A minibinder for an Oceanospirillales oxidoreductase domain

A tyrosine on a strand, flanked by loops, marks the binding site of this target, an oxidoreductase molybdopterin-binding domain-containing protein from Oceanospirillales. Every structure and binding effect described here is computed, not measured.

Target sequence: MGVLSSPLRAGFLAGWLFLLYASGPALADSSSPMLTVTEGTESRELTLEQVEEAGLHEVDMRHPEGPEGTFAGVWLDDFLTAQGLEEARRVRFLAFDGYTTFLTPAQRQEKRYLLATRLEGEPLDEDMLGPLMLIVPEDAAAALEGNVSITRWIWSIREISAR

Starting binder, 66 residues: NEEEEESEGGENGIINFIRSILKSMMQAINDFLEENAFKGPGALSLEELLILDVPIMIIRYLLRQL

That tyrosine is Y99, and two binder helices meet over it. Helix 1 runs along the target's strands, while helix 2 mostly faces its loops. Each candidate carries substitutions in the binder and is compared with the reference, the best design so far.

Candidate 1. L33Y and L49G replace a helix 1 leucine resting on target Y99 and T151 and a helix 2 leucine resting on target S149. Scored against the target, the variant shows a large loss in predicted affinity. No reliable binding mode emerges. Tyrosine may crowd the interface, or glycine may loosen its helix. The starting design remains the reference.

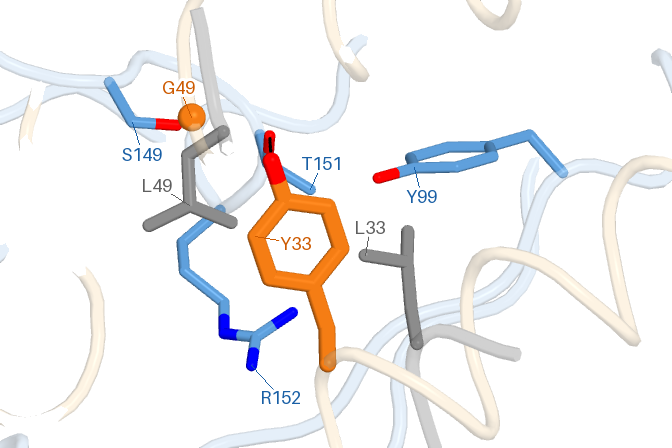
L33Y and L49G near target Y99, S149 and T151, with old side chains gray, new ones orange and target residues blue. The close-ups each come from a single predicted structure, whose polar contacts are dashed; only those that persist from model to model count as bonds in the text.

Candidate 2. M26L replaces a helix 1 methionine lying against target D97, G98 and Y99. The change seems to help predicted binding, and this candidate becomes the reference. Leucine keeps the contacts with D97 and Y99 but not G98, and binder K23 loses its hydrogen bond to the D97 backbone. These contacts do not explain the gain, though a less flexible side chain may cost less to fix in place.

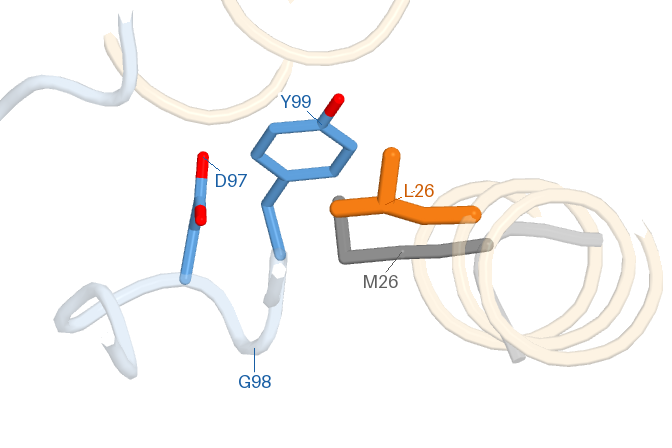
M26L beside target D97, G98 and Y99.

Candidate 3. E34Q neutralizes a helix 1 glutamate that forms salt bridges with target R90 and R92 and touches F102, while L49F enlarges the side chain on target S149. The variant is expected to bind far less tightly than the reference. The binder shifts: Q34 hydrogen-bonds to target Y99, T101 and the T100 backbone, and F49 finds no lasting partner. New contacts form elsewhere, but binder L26 leaves target D97 and Y99, and binder N30 loses its bond to the target G98 backbone. The new arrangement apparently cannot repay those losses.

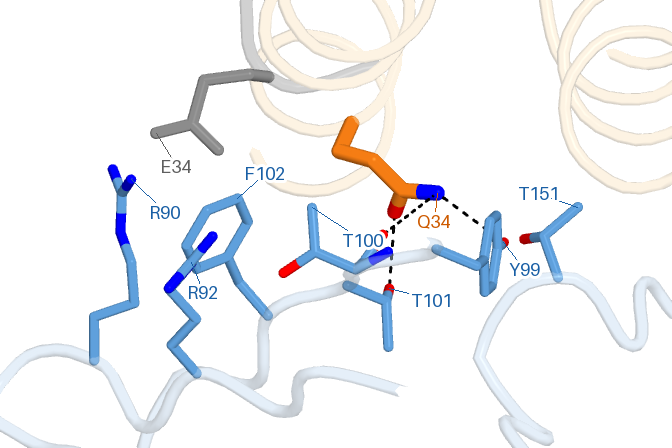
E34Q with target R90, R92, Y99, T100, T101 and F102.

Candidate 4. N30L replaces a helix 1 asparagine hydrogen-bonded to the target backbone at G98 and T100. R60K replaces a helix 2 arginine that pairs with target D97, lies against Y99 and W155, and bonds to the W155 backbone. Together they greatly weaken predicted affinity, leaving no dependable placement for the binder. Leucine's side chain cannot form hydrogen bonds, and lysine keeps the charge without the flat guanidinium group, so either could be responsible.

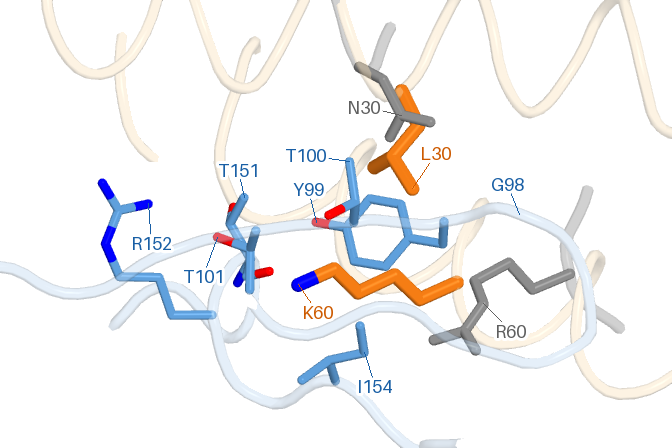
N30L and R60K, overlaid on the earlier pose, near target G98, Y99 and T100.

Candidate 5. R60V, L63I and R64H alter the end of helix 2. R60 sits among target D97, Y99 and W155, L63 grazes D97, and R64 bonds to the target E126 backbone and touches L129. By the model's reckoning, the variant is a much weaker binder than the reference. Its position is unresolved. Valine's inability to replace the polar contacts of R60 is a plausible cause, though not an isolated one.

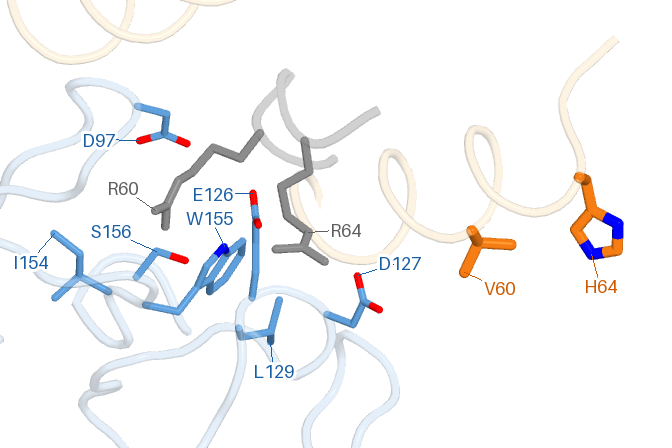
R60V and R64H, overlaid on the earlier pose, near target D97, E126, L129 and W155.

Candidate 6. L26G, L49R and R60K change the leucine on target D97 and Y99, the leucine on target S149, and the arginine paired with D97. Against the target, the computed result is a large loss in affinity. No well-defined complex forms. Glycine removes a packing side chain, which may compound the effects of a new charge at 49 and a shorter one at 60.

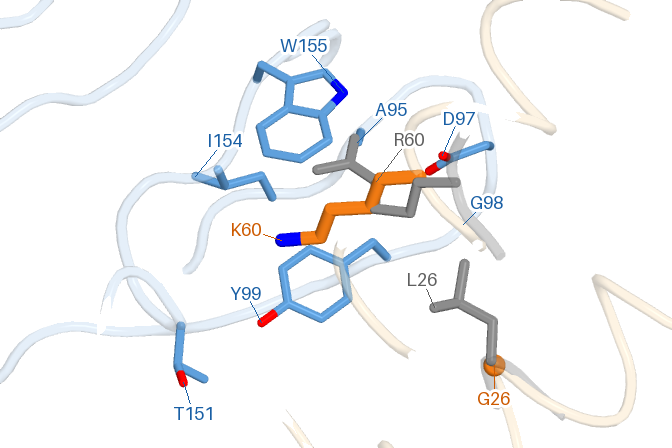
L26G and R60K, overlaid on the earlier pose, near target D97, Y99 and W155.

Candidate 7. L26E and R60Q replace two residues that both touch target D97 and Y99. The change seems to hurt modelled binding badly. The binder cannot be placed with confidence, but electrostatics suggests a reason: D97 would gain an acidic neighbor just as it loses its positive partner.

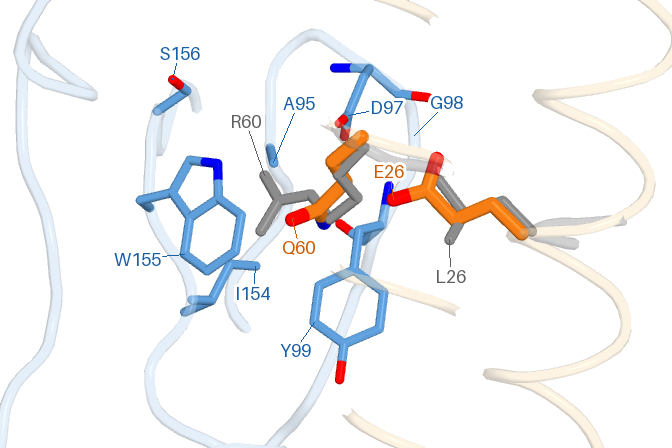
L26E and R60Q, overlaid on the earlier pose, near target D97, Y99 and W155.

Candidate 8. E2D changes a loop residue with no stable target contact, and M57R replaces a helix 2 methionine touching target E65 and I150. The variant is predicted to bind more tightly than the reference, and both substitutions are carried forward. R57 keeps that packing, adds a salt bridge to E65, and reaches target P64, hydrogen-bonding to its backbone. D2 stays unengaged, so the arginine is the likelier contributor, although neither is tested alone.

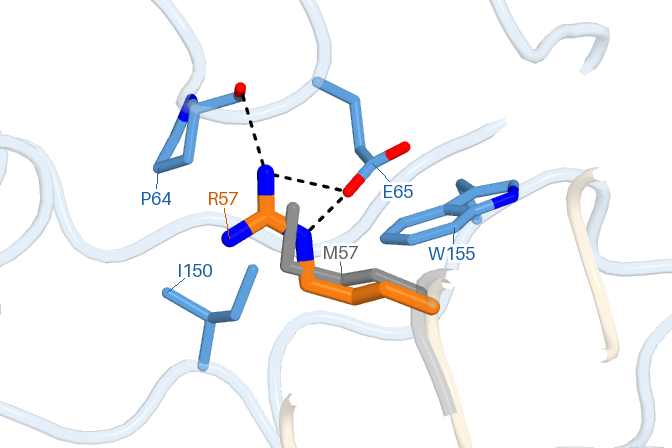
M57R with target P64, E65 and I150.

Candidate 9. E34A trims a glutamate that, in the current reference, only rests against target F102. The substitution leaves predicted affinity about as it is and is not kept. Alanine still touches F102, which suggests that the carboxylate adds little in this setting.

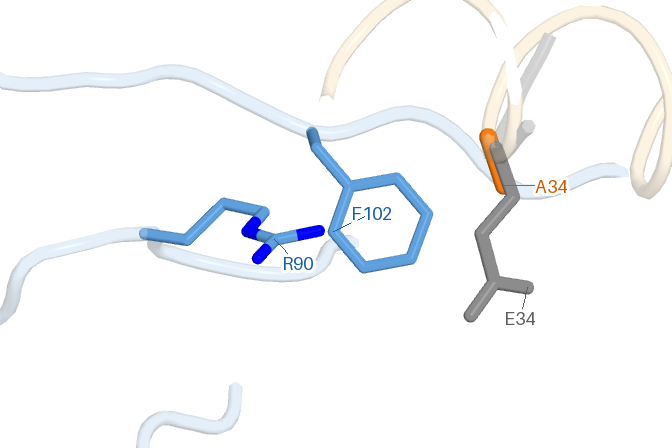
E34A beside target R90 and F102.

Candidate 10. F17R replaces a helix 1 phenylalanine that has no persistent contact with the target. By the model's reckoning, the variant is about as good a binder as the reference, which stays in place. Arginine finds no partner either, probably because the position lies outside the interface.

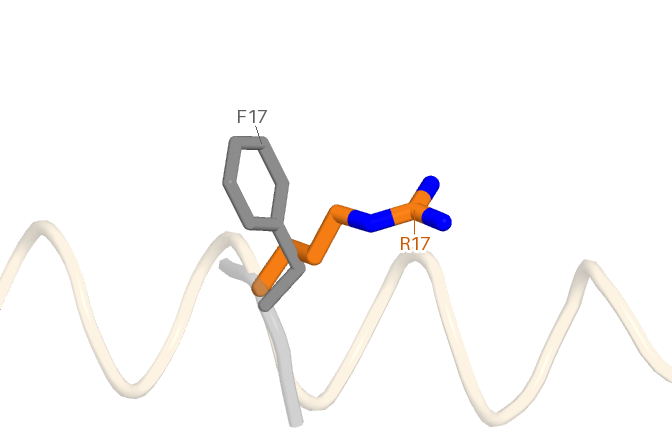
F17R, with no target residue near enough to draw.

Candidate 11. L33K, R57W and L63K replace the leucine on target Y99 and T151, the arginine engaging target P64, E65 and I150, and the leucine that skims target D97. Scored against the target, the variant suffers a large loss in predicted affinity. It has no settled binding mode. Tryptophan forfeits the salt bridge, and K33 may bring an unpaired charge into the interface, but their effects cannot be separated.

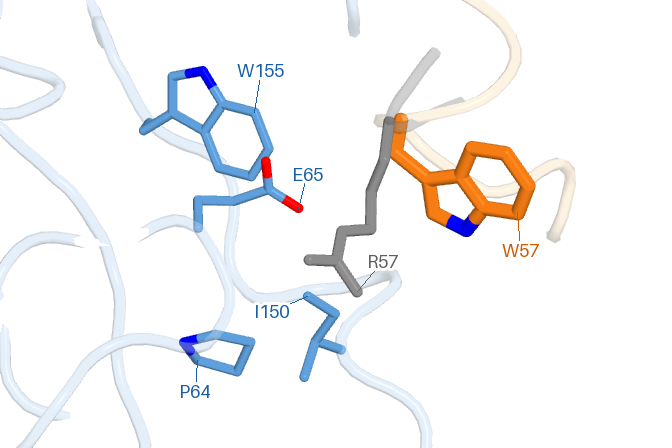
R57W with target P64, E65, I150 and W155.

Candidate 12. L50G removes a helix 2 side chain lying on target S149, and R57K shortens the residue bonded to target P64 and E65. The change seems to hurt predicted binding severely. K57 keeps the E65 salt bridge but loses P64 and I150, and G50 only brushes S149. Binder L46 and L49 lose their hold on target V148 and S149, although binder E47 gains bonds to target S149 and R152. Charge pairing apparently cannot make up for poorer packing along these loops.

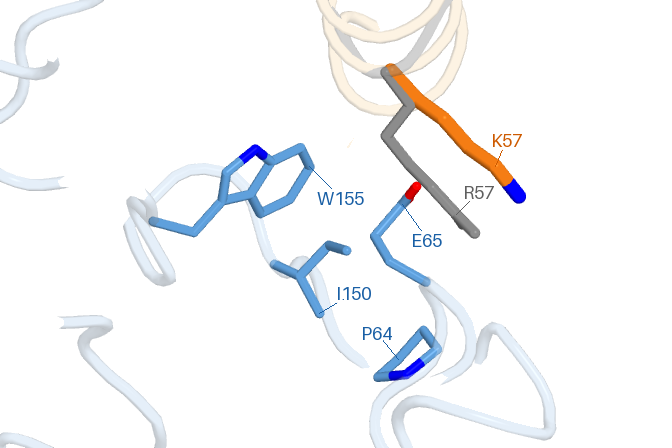
R57K with target P64, E65 and I150.

Candidate 13. D53L replaces a helix 2 aspartate hydrogen-bonded to target S149 and the backbone of I150 and T151, while R57M gives up the arginine at target P64 and E65. The variant is expected to bind much less tightly than the reference. No trustworthy complex results. Since earlier designs dock with M57, suspicion falls mainly on L53, which cannot accept the loop's hydrogen bonds.

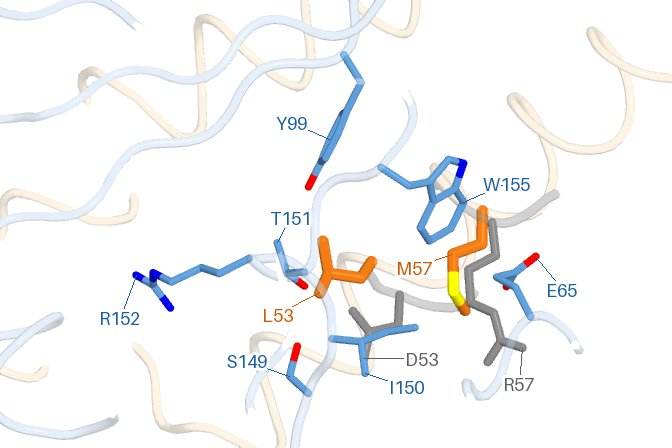
D53L and R57M, overlaid on the earlier pose, near target E65, S149, I150 and T151.

Candidate 14. F17R, F32Y and F38A replace three helix 1 phenylalanines, of which only F38 holds a target contact, with R90. The combination improves predicted affinity and becomes the reference. None of the new residues steadily touches the target, so contacts do not account for the gain. F17R alone is neutral, which points to F32Y, F38A or a joint effect, perhaps from exposing less hydrophobic surface.

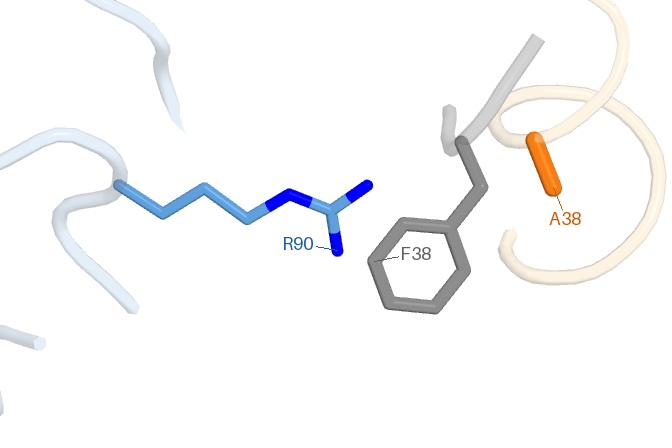
F38A beside target R90.

Candidate 15. K23R, L49K and R57D change a helix 1 lysine grazing target D97, the leucine on target S149, and the arginine paired with target E65. By the model's reckoning, the variant is a far weaker binder than the reference. Its placement is uncertain. Repulsion between D57 and E65 is a reasonable explanation, and losing the leucine may add to it.

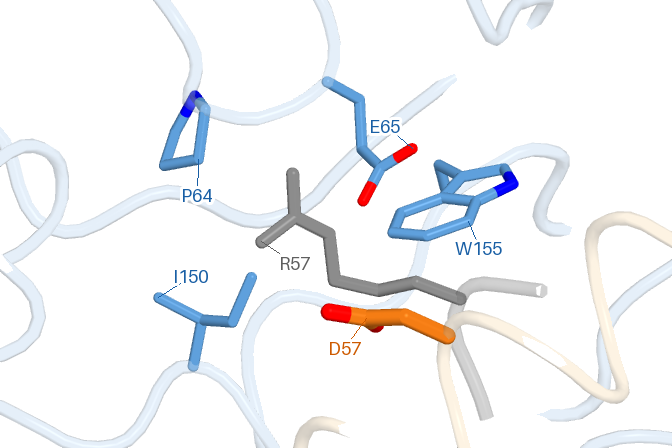
R57D with target P64, E65 and I150.

Candidate 16. N30R replaces the asparagine that bonds to the target backbone at G98 and T100 and touches Y99. E34A removes a glutamate that, in this reference, again pairs with target R90 and R92. The computed result is a large loss in affinity. R30 keeps the G98 bond but loses the T100 bond and the Y99 contact, and A34 is unengaged. The earlier neutrality of E34A implicates N30R, with the caveat that this time salt bridges are lost too.

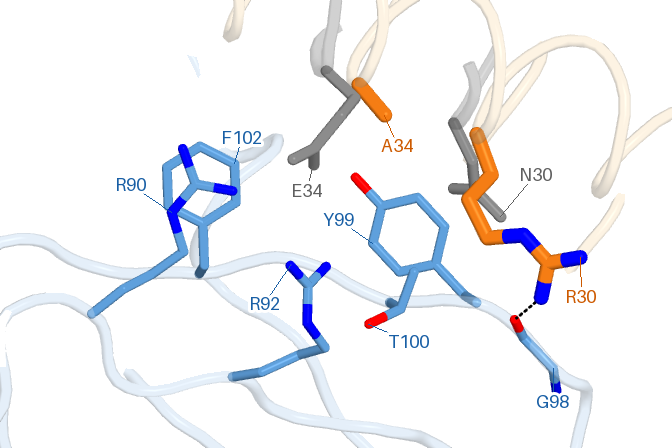
N30R and E34A with target R90, R92, G98, Y99 and T100.

Candidate 17. N30T alone replaces the same asparagine on the target's G98 to T100 stretch. The change seems to hurt predicted binding and is not kept. Threonine touches T100 but loses the backbone hydrogen bonds and the Y99 contact, while binder E34 trades its bridge to target R90 for contact with F102. Threonine is probably too short, and it lacks the amide that lets asparagine both donate to and accept from a strand.

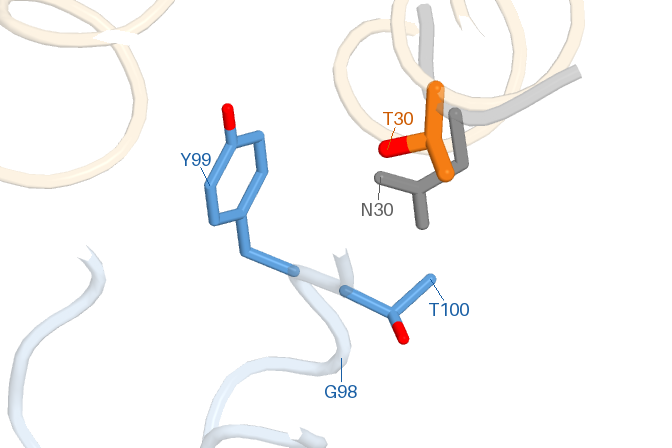
N30T beside target G98, Y99 and T100.

Candidate 18. L26F enlarges the leucine on target D97 and Y99, and R60M replaces the arginine held by target D97, Y99 and W155. The variant is predicted to bind far less tightly than the reference. No convincing docked arrangement appears. Methionine offers neither the salt bridge nor the backbone bond, and phenylalanine may be too bulky.

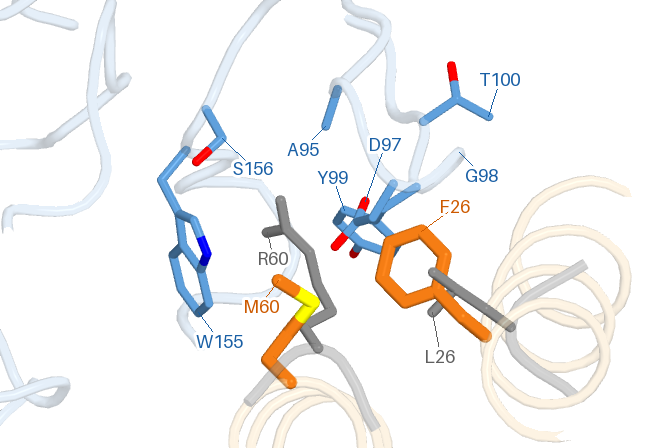
L26F and R60M, overlaid on the earlier pose, near target D97, Y99 and W155.

The best design overall is candidate 14, which carries E2D, F17R, M26L, F32Y, F38A and M57R. Its interface is modelled with confidence, and it is predicted to bind far better than the starting design.

Final sequence: NDEEEESEGGENGIINRIRSILKSMLQAINDYLEENAAKGPGALSLEELLILDVPIRIIRYLLRQL

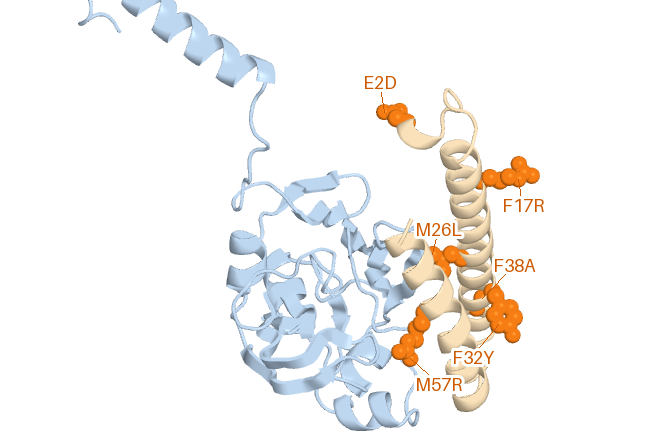
The final complex, with the target pale blue, the binder pale orange and side chains that differ from the start as orange spheres.

The predictions favor a binder that surrounds target Y99 and satisfies the nearby backbone and acidic groups. On helix 1, they favor leucine at 26, against target D97 and Y99, and asparagine at 30, bonded to the strand backbone. Both preferences are supported by single substitutions. Binder E34 can pair with target R90 and R92, though alanine serves as well in one setting, and the phenylalanines at 17, 32 and 38 are dispensable.

On helix 2, the evidence comes from combined substitutions and is less certain. The predictions favor aspartate at 53 for the target's S149 to T151 loop, and arginines at 57 and 60, each joining a salt bridge, to target E65 or D97 respectively, with packing and a backbone hydrogen bond. Binder L46, L49, L50 and I56 supply the surrounding nonpolar contact. The predictions argue against glycine at helical packing positions, acidic residues facing target D97 or E65, nonpolar replacements at 30, 53 or 60, and treating lysine as an equivalent of either arginine.